# Substitutions in a minibinder against an Enterococcus effector-binding domain protein

The starting design is a 93-residue minibinder that lays its fourth helix across helices and strands of its target, an Enterococcus protein containing a bacterial transcription activator effector-binding domain. All structures and outcomes here are computed predictions, not laboratory measurements.

Target: MEIKTQTIPEMLVLEKEEEIAADDFGAALGKAYEEMATALIAADVGIKGEPFVHYLEVSDEGEIHTNPLKVGFCLPIAKDFLAPESLKIRLRPTFKAAVATFIEDDNDSELIYRLLLEEIQKEQGTFQQESYEYYEEVEGKAETIIQLPYQ

Starting binder: STPKDSAKEVAKDFIERFKKLPQDENVKIAISYSKKIAGSNSSKEIWNLLKELEAEVREILKFDLPIEEKYLMQELLVFVIYSKMWLLHDAAQ

Modelled complex:
């Protein structure tokens, strides 16, 4: 596991925001990305990066609020376009984040969030009560990247 | 539902949709991979098939395609991208 601070660059993001029961995460994810595909095809807009999950409400103790779960399913895109009302396009500005990268379930995600909050405190930053999560594969193993924005 | 079961179910849908198009080499590749995904019994095998299919679809989309084939390939690309994400998310939980 690696923890560091990092400046995350500006990104144009297509996002489907959902308020769901936590058990509905997978169904909501699939439906959201299918809706995004339809919109992108209709607008002839390209995909510019890997999908990610935006957790909109994270407590000062590092707990993702799950009743309901407020989540954005995100896709980096090549250019702005007139999206359906159910989707959002935003230019996510550059931000500083505490970042953890870890492989498999060697660590509890709750513990990792707490360690990231400690890193923000060391930097004398103000946690923004949200997170971004990316999922990758490295040498046949699942890898998770957690970003906690701070100011 | 699980990301494995979902990927298999969606792959079955893509098989039927691609069968409705003229059967060129690109359509045959998409059907072949979708059949392998639908018939798989492991998340690891599906993961590897999705990686291979992503590479194939990205190469296919570099060519000038019949319009309905292009649209269905673009839908397939998004399916592959989010299914990989979901499999990794599930493995990380």

On binder helix 4, Tyr71, Gln74 and Glu75 surround target Ile41. Binder Val78, Ile81, Tyr82, Met85 and Trp86 cover a largely hydrophobic patch including target Leu29, Tyr33 and Pro51, while binder Leu88 and His89 meet target Tyr135. From helix 3, binder Trp47 and Lys51 reach target Glu137.

## Trial 1: Ile81Met

With Ile81Met, the modelled interface improves greatly. In mid-helix 4, isoleucine touches target Pro51, whereas methionine also reaches target Ile47. The longer, flexible side chain probably fits this nonpolar loop surface better. This becomes the working design.

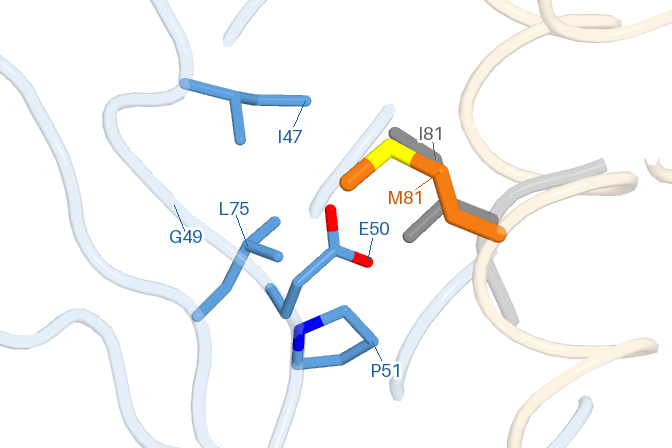
Ile81Met near target Ile47 and Pro51, with the old side chain gray, the new one orange and target residues blue. Dashes in these pictures mark polar contacts in a single prediction; the discussion ignores those that don't recur across predictions.

## Trial 2: Lys51Asn + Arg58Lys

Lys51Asn + Arg58Lys ranks worse and is dropped. On helix 3, Asn51 still touches target Glu137 but, being neutral, loses the salt bridge. New bridges from binder Lys58 and Lys70 to target Glu50 and Asp44 apparently do not compensate. Binder Leu88 and His89 also lose contacts, so the cause is uncertain.

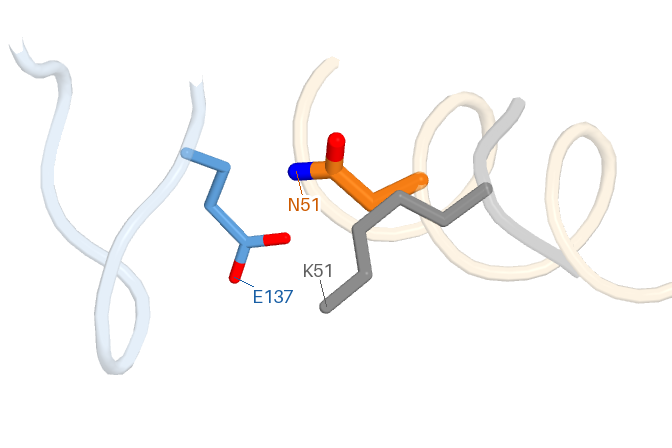
Lys51Asn beside target Glu137.

## Trial 3: Lys44Asn

Lys44Asn leaves the ranking about the same. This helix 3 lysine only grazes target Gly140, and asparagine makes no lasting contact, so little seems to be at stake. Lys44 stays.

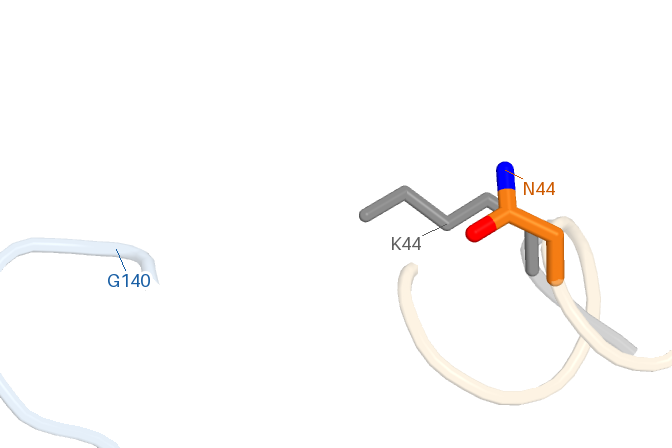
Lys44Asn with target Gly140.

## Trial 4: Ala92Leu

Ala92Leu scores below the working design and is set aside. At the end of helix 4, alanine brushes target Thr144, while leucine rests against target Tyr135. The added hydrophobic contact does not explain the decline.

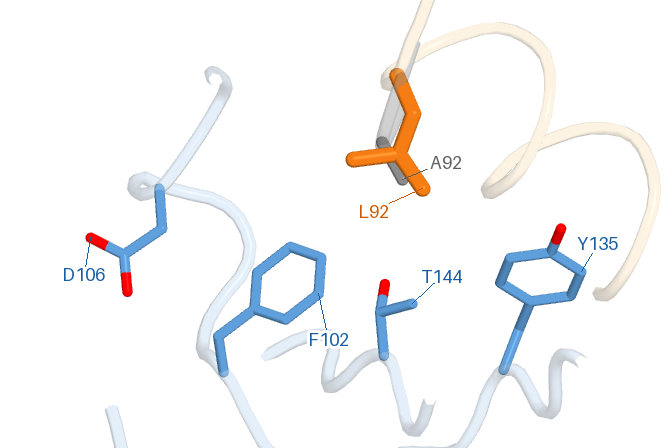
Ala92Leu with target Phe102, Tyr135 and Thr144.

## Trial 5: Val78Leu + Leu88Met

Under Val78Leu + Leu88Met, the modelled interface deteriorates sharply. Leu78 keeps valine's contacts with target Tyr33 and Ala37 and adds Met36, Ile47 and Leu75. Met88 holds target Tyr135 but loses Glu136 and Ala142. Crowding at 78 or poorer packing at 88 could be responsible. Neither is kept.

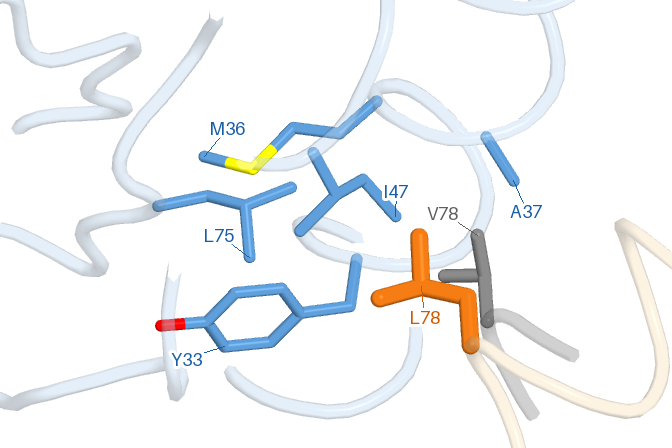
Val78Leu among target Tyr33, Met36, Ala37, Ile47 and Leu75.

## Trial 6: Trp47Phe + Tyr71Lys

Trp47Phe + Tyr71Lys ranks better, and both join the working design. The smaller ring at 47 still lies against target Glu137 but gives up Lys141, while Lys71 touches target Ile41 as tyrosine did. These contacts offer no clear reason for the gain, and neither substitution can be credited alone.

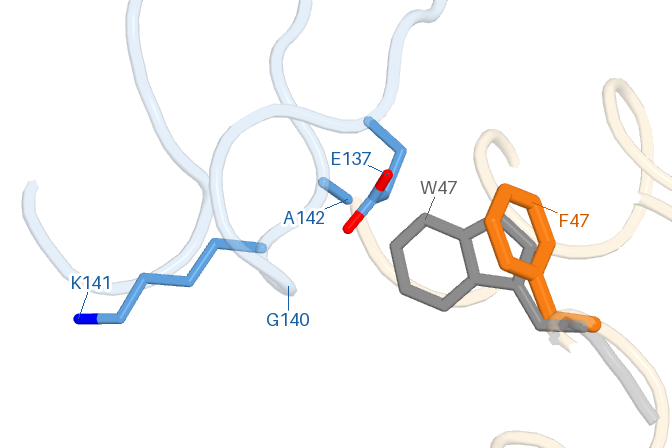
Trp47Phe near target Glu137 and Lys141.

## Trial 7: Lys71Ile + Tyr82Val

By the model, Lys71Ile + Tyr82Val is far less likely to bind, and it is discarded. Position 71 still meets target Ile41. Tyr82 spans target Leu29, Gly30, Tyr33 and Glu34 and hydrogen-bonds to the last, but valine retains only Tyr33. Binder Val78, Met81 and Met85 lose contacts too, suggesting that the ring helps seat the helix.

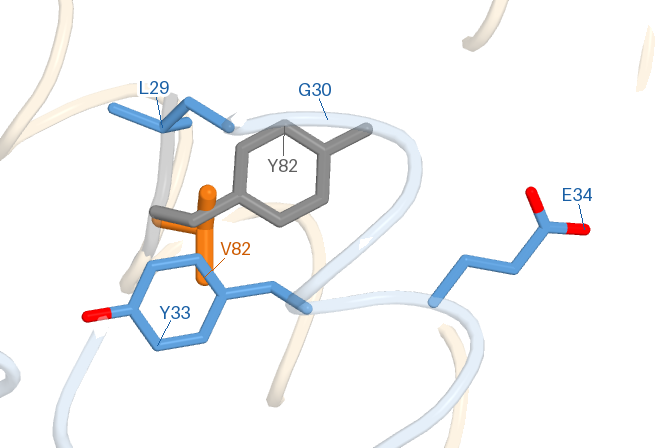
Tyr82Val facing target Leu29, Gly30, Tyr33 and Glu34.

## Trial 8: Phe47Tyr + Lys51Tyr

Phe47Tyr + Lys51Tyr scores about level with the working design, which stands. The ring at 47 stays on target Glu137, while Tyr51 loses the salt bridge and finds no stable partner. That bridge may therefore be dispensable, which cautions against blaming it alone for trial 2.

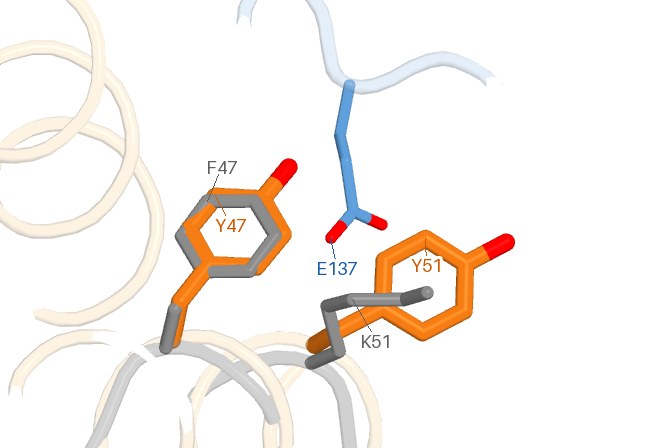
Phe47Tyr + Lys51Tyr with target Glu137.

## Trial 9: Glu75Asn

Glu75Asn makes no real difference to the ranking and is not adopted. Both polar side chains lean on target Ile41 from helix 4, so the negative charge appears unnecessary.

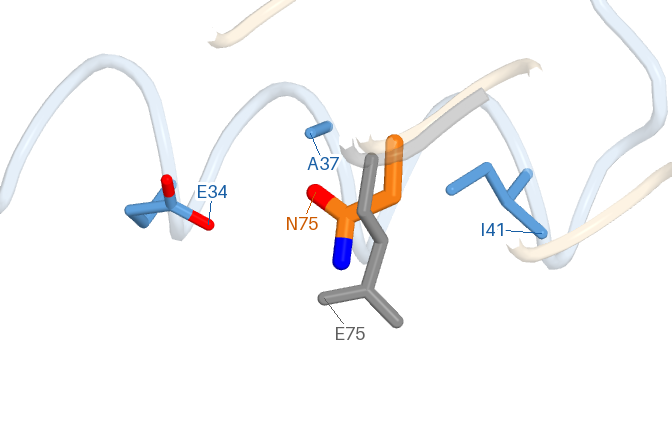
Glu75Asn near target Ala37 and Ile41.

## Trial 10: Lys71Leu + Glu75Ile

Lys71Leu + Glu75Ile ranks far worse and is rejected. Both positions touch target Ile41 before and after, leaving the drop unexplained by contacts. Nonpolar residues might seem natural partners for isoleucine, but lysine and glutamate can pack through their carbon chains while offering charged tips to water.

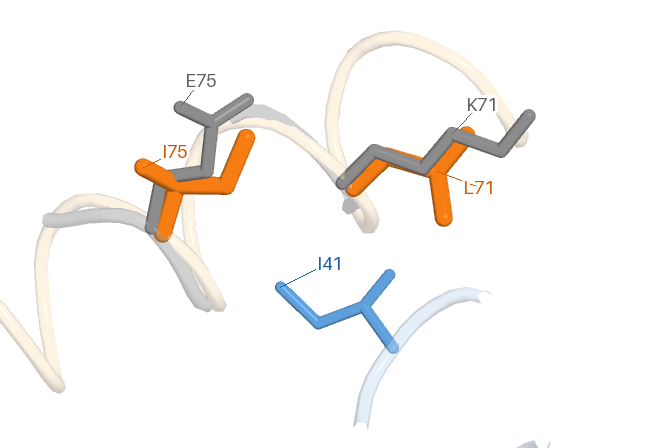
Lys71Leu + Glu75Ile around target Ile41.

## Trial 11: Val10Lys + Ala92Arg

The modelled interface improves with Val10Lys + Ala92Arg, and both are carried forward. On helix 1, Lys10 turns a glancing contact with target Glu34 into a salt bridge. Where Ala92 hardly reaches target Glu104 and Thr144, arginine lies along Phe102 and Thr144 and pairs with Glu133. Matching these acidic residues plausibly helps, although the two contributions cannot be separated.

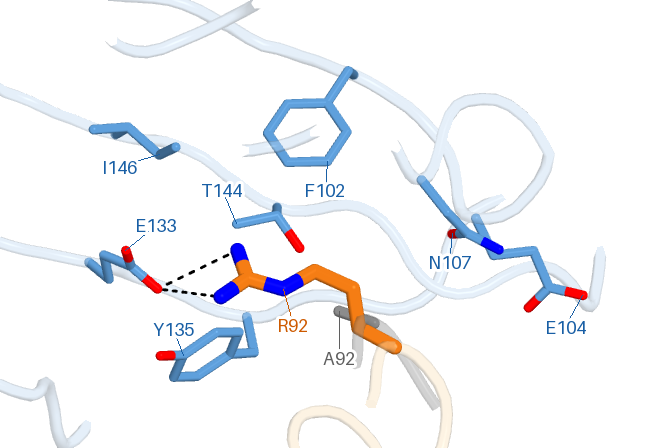
Ala92Arg among target Phe102, Glu133 and Thr144.

## Trial 12: Lys70Tyr + Leu88Thr

Lys70Tyr + Leu88Thr scores below the working design, so neither is retained. Either residue at 70, on helix 4, merely skims target Asp44. The smaller, polar Thr88 keeps target Tyr135 and Ala142 but loses Glu136, and binder Glu75 leaves target Ile41. These losses may outweigh new contacts from helix 3.

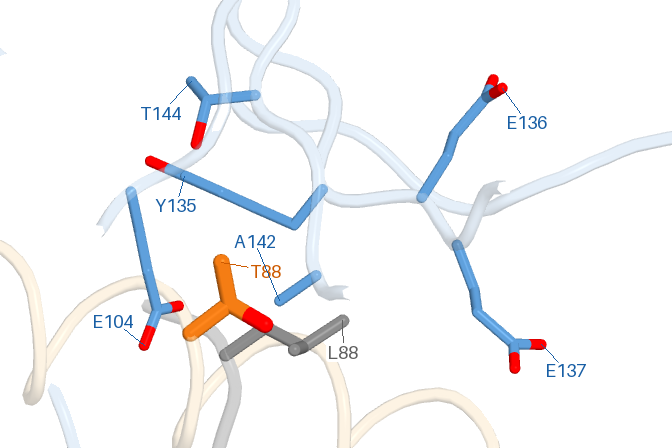
Leu88Thr with target Tyr135, Glu136 and Ala142.

## Trial 13: Lys44Arg + Leu88Tyr

The model finds Lys44Arg + Leu88Tyr less likely to bind, and the working design holds. Neither residue at 44 engages the target consistently. Tyr88 keeps target Tyr135 and Ala142 but loses Glu136, making it the likelier cause, even though binder His89 gains a hydrogen bond to target Tyr55.

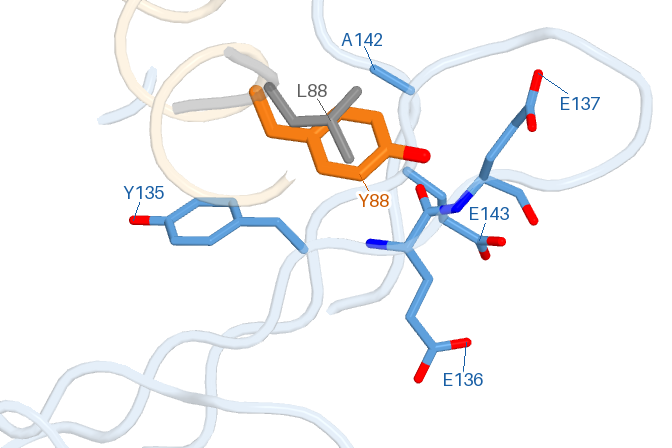
Leu88Tyr near target Tyr135, Glu136 and Ala142.

## Trial 14: Leu88Lys + Arg92Leu

Leu88Lys + Arg92Leu ranks worse and is dropped. Lys88 brings a charge to leucine's packing site and loses target Glu136. Leu92 touches target Phe102 and Ser109 but gives up Thr144 and the Glu133 salt bridge. Either change could be costly, and helix 3 contacts shift as well.

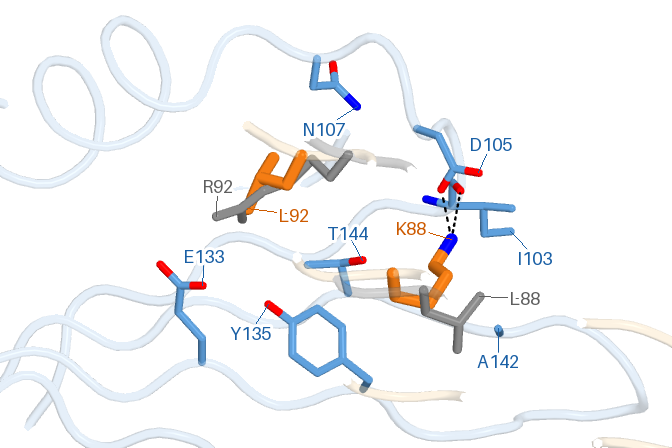
Leu88Lys + Arg92Leu with target Glu133, Tyr135, Ala142 and Thr144.

## Trial 15: Tyr82Arg

With Tyr82Arg, the modelled interface deteriorates, so tyrosine stays. Arginine still meets target Leu29, Gly30 and Tyr33 and replaces the Glu34 hydrogen bond with a salt bridge. A flat ring probably covers the helix surface at glycine better than a flexible, charged chain does.

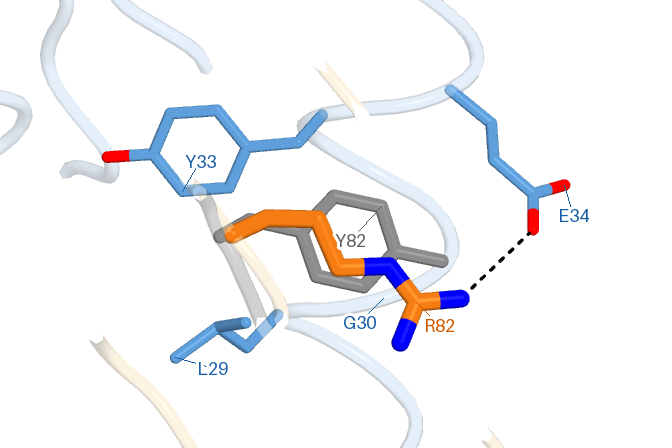
Tyr82Arg against target Leu29, Gly30, Tyr33 and Glu34.

## Trial 16: Met81Tyr + Leu88His

Met81Tyr + Leu88His scores far below the working design and is discarded. Tyr81 adds target Leu75, while His88 trades target Glu136 for Glu104, Glu143 and a hydrogen bond to Thr144. Salt bridges form elsewhere, but binder Met85, Trp86 and His89 lose target Val53, Leu29 and Tyr135, respectively. The new rings may disturb this central packing.

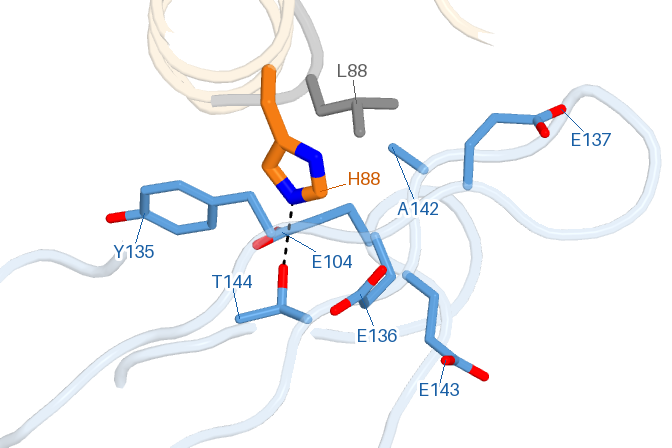
Leu88His among target Glu104, Tyr135, Ala142 and Thr144.

## Trial 17: Lys10Ser + Met81Val

Lys10Ser + Met81Val ranks far worse and is not kept. Ser10 loses the salt bridge to target Glu34. Val81 still touches target Ile47 and Pro51, and binder Leu77 now reaches Ile47 too, but binder Val78 and Tyr82 lose target Tyr33 and Gly30, respectively. The missing charge, a shift around the shorter valine, or both may be responsible.

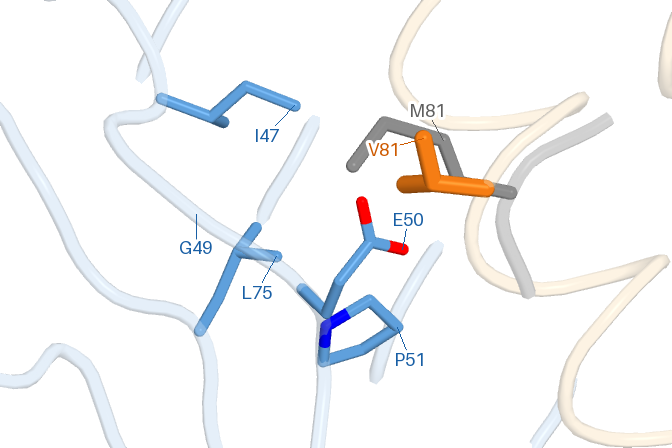
Met81Val beside target Ile47 and Pro51.

## What this target wants from a binder

The best design comes from trial 11 and ranks far better than the start, with a confidently predicted interface. It carries Val10Lys + Trp47Phe + Tyr71Lys + Ile81Met + Ala92Arg.

Final binder: STPKDSAKEKAKDFIERFKKLPQDENVKIAISYSKKIAGSNSSKEIFNLLKELEAEVREILKFDLPIEEKKLMQELLVFVMYSKMWLLHDARQ

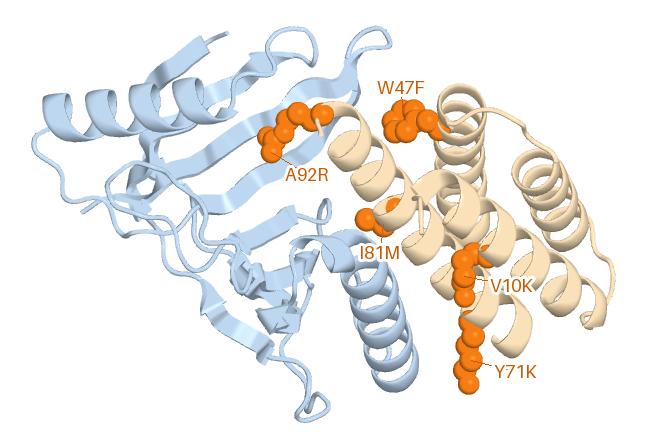
The final complex, with the target pale blue, the binder pale orange and side chains that differ from the start as orange spheres.

The predictions favor a hydrophobic face on binder helix 4: compact Val78, flexible Met81, aromatic, hydrogen-bonding Tyr82 and aliphatic Leu88. Met85, Trp86 and His89 complete this face but are never varied. Every replacement of Leu88 loses target Glu136 and ranks worse, though always alongside another substitution.

Around that face, the predictions favor positive charges at binder positions 10 and 92, opposite target Glu34 and Glu133, and the combination of binder Phe47 and Lys71. Binder positions 44 and 75 tolerate asparagine.

They disfavor removing the ring at 82, placing leucine at 92, or making 71 and 75 both aliphatic. Extra contacts are a poor guide on their own, especially when they come at the expense of the central packing.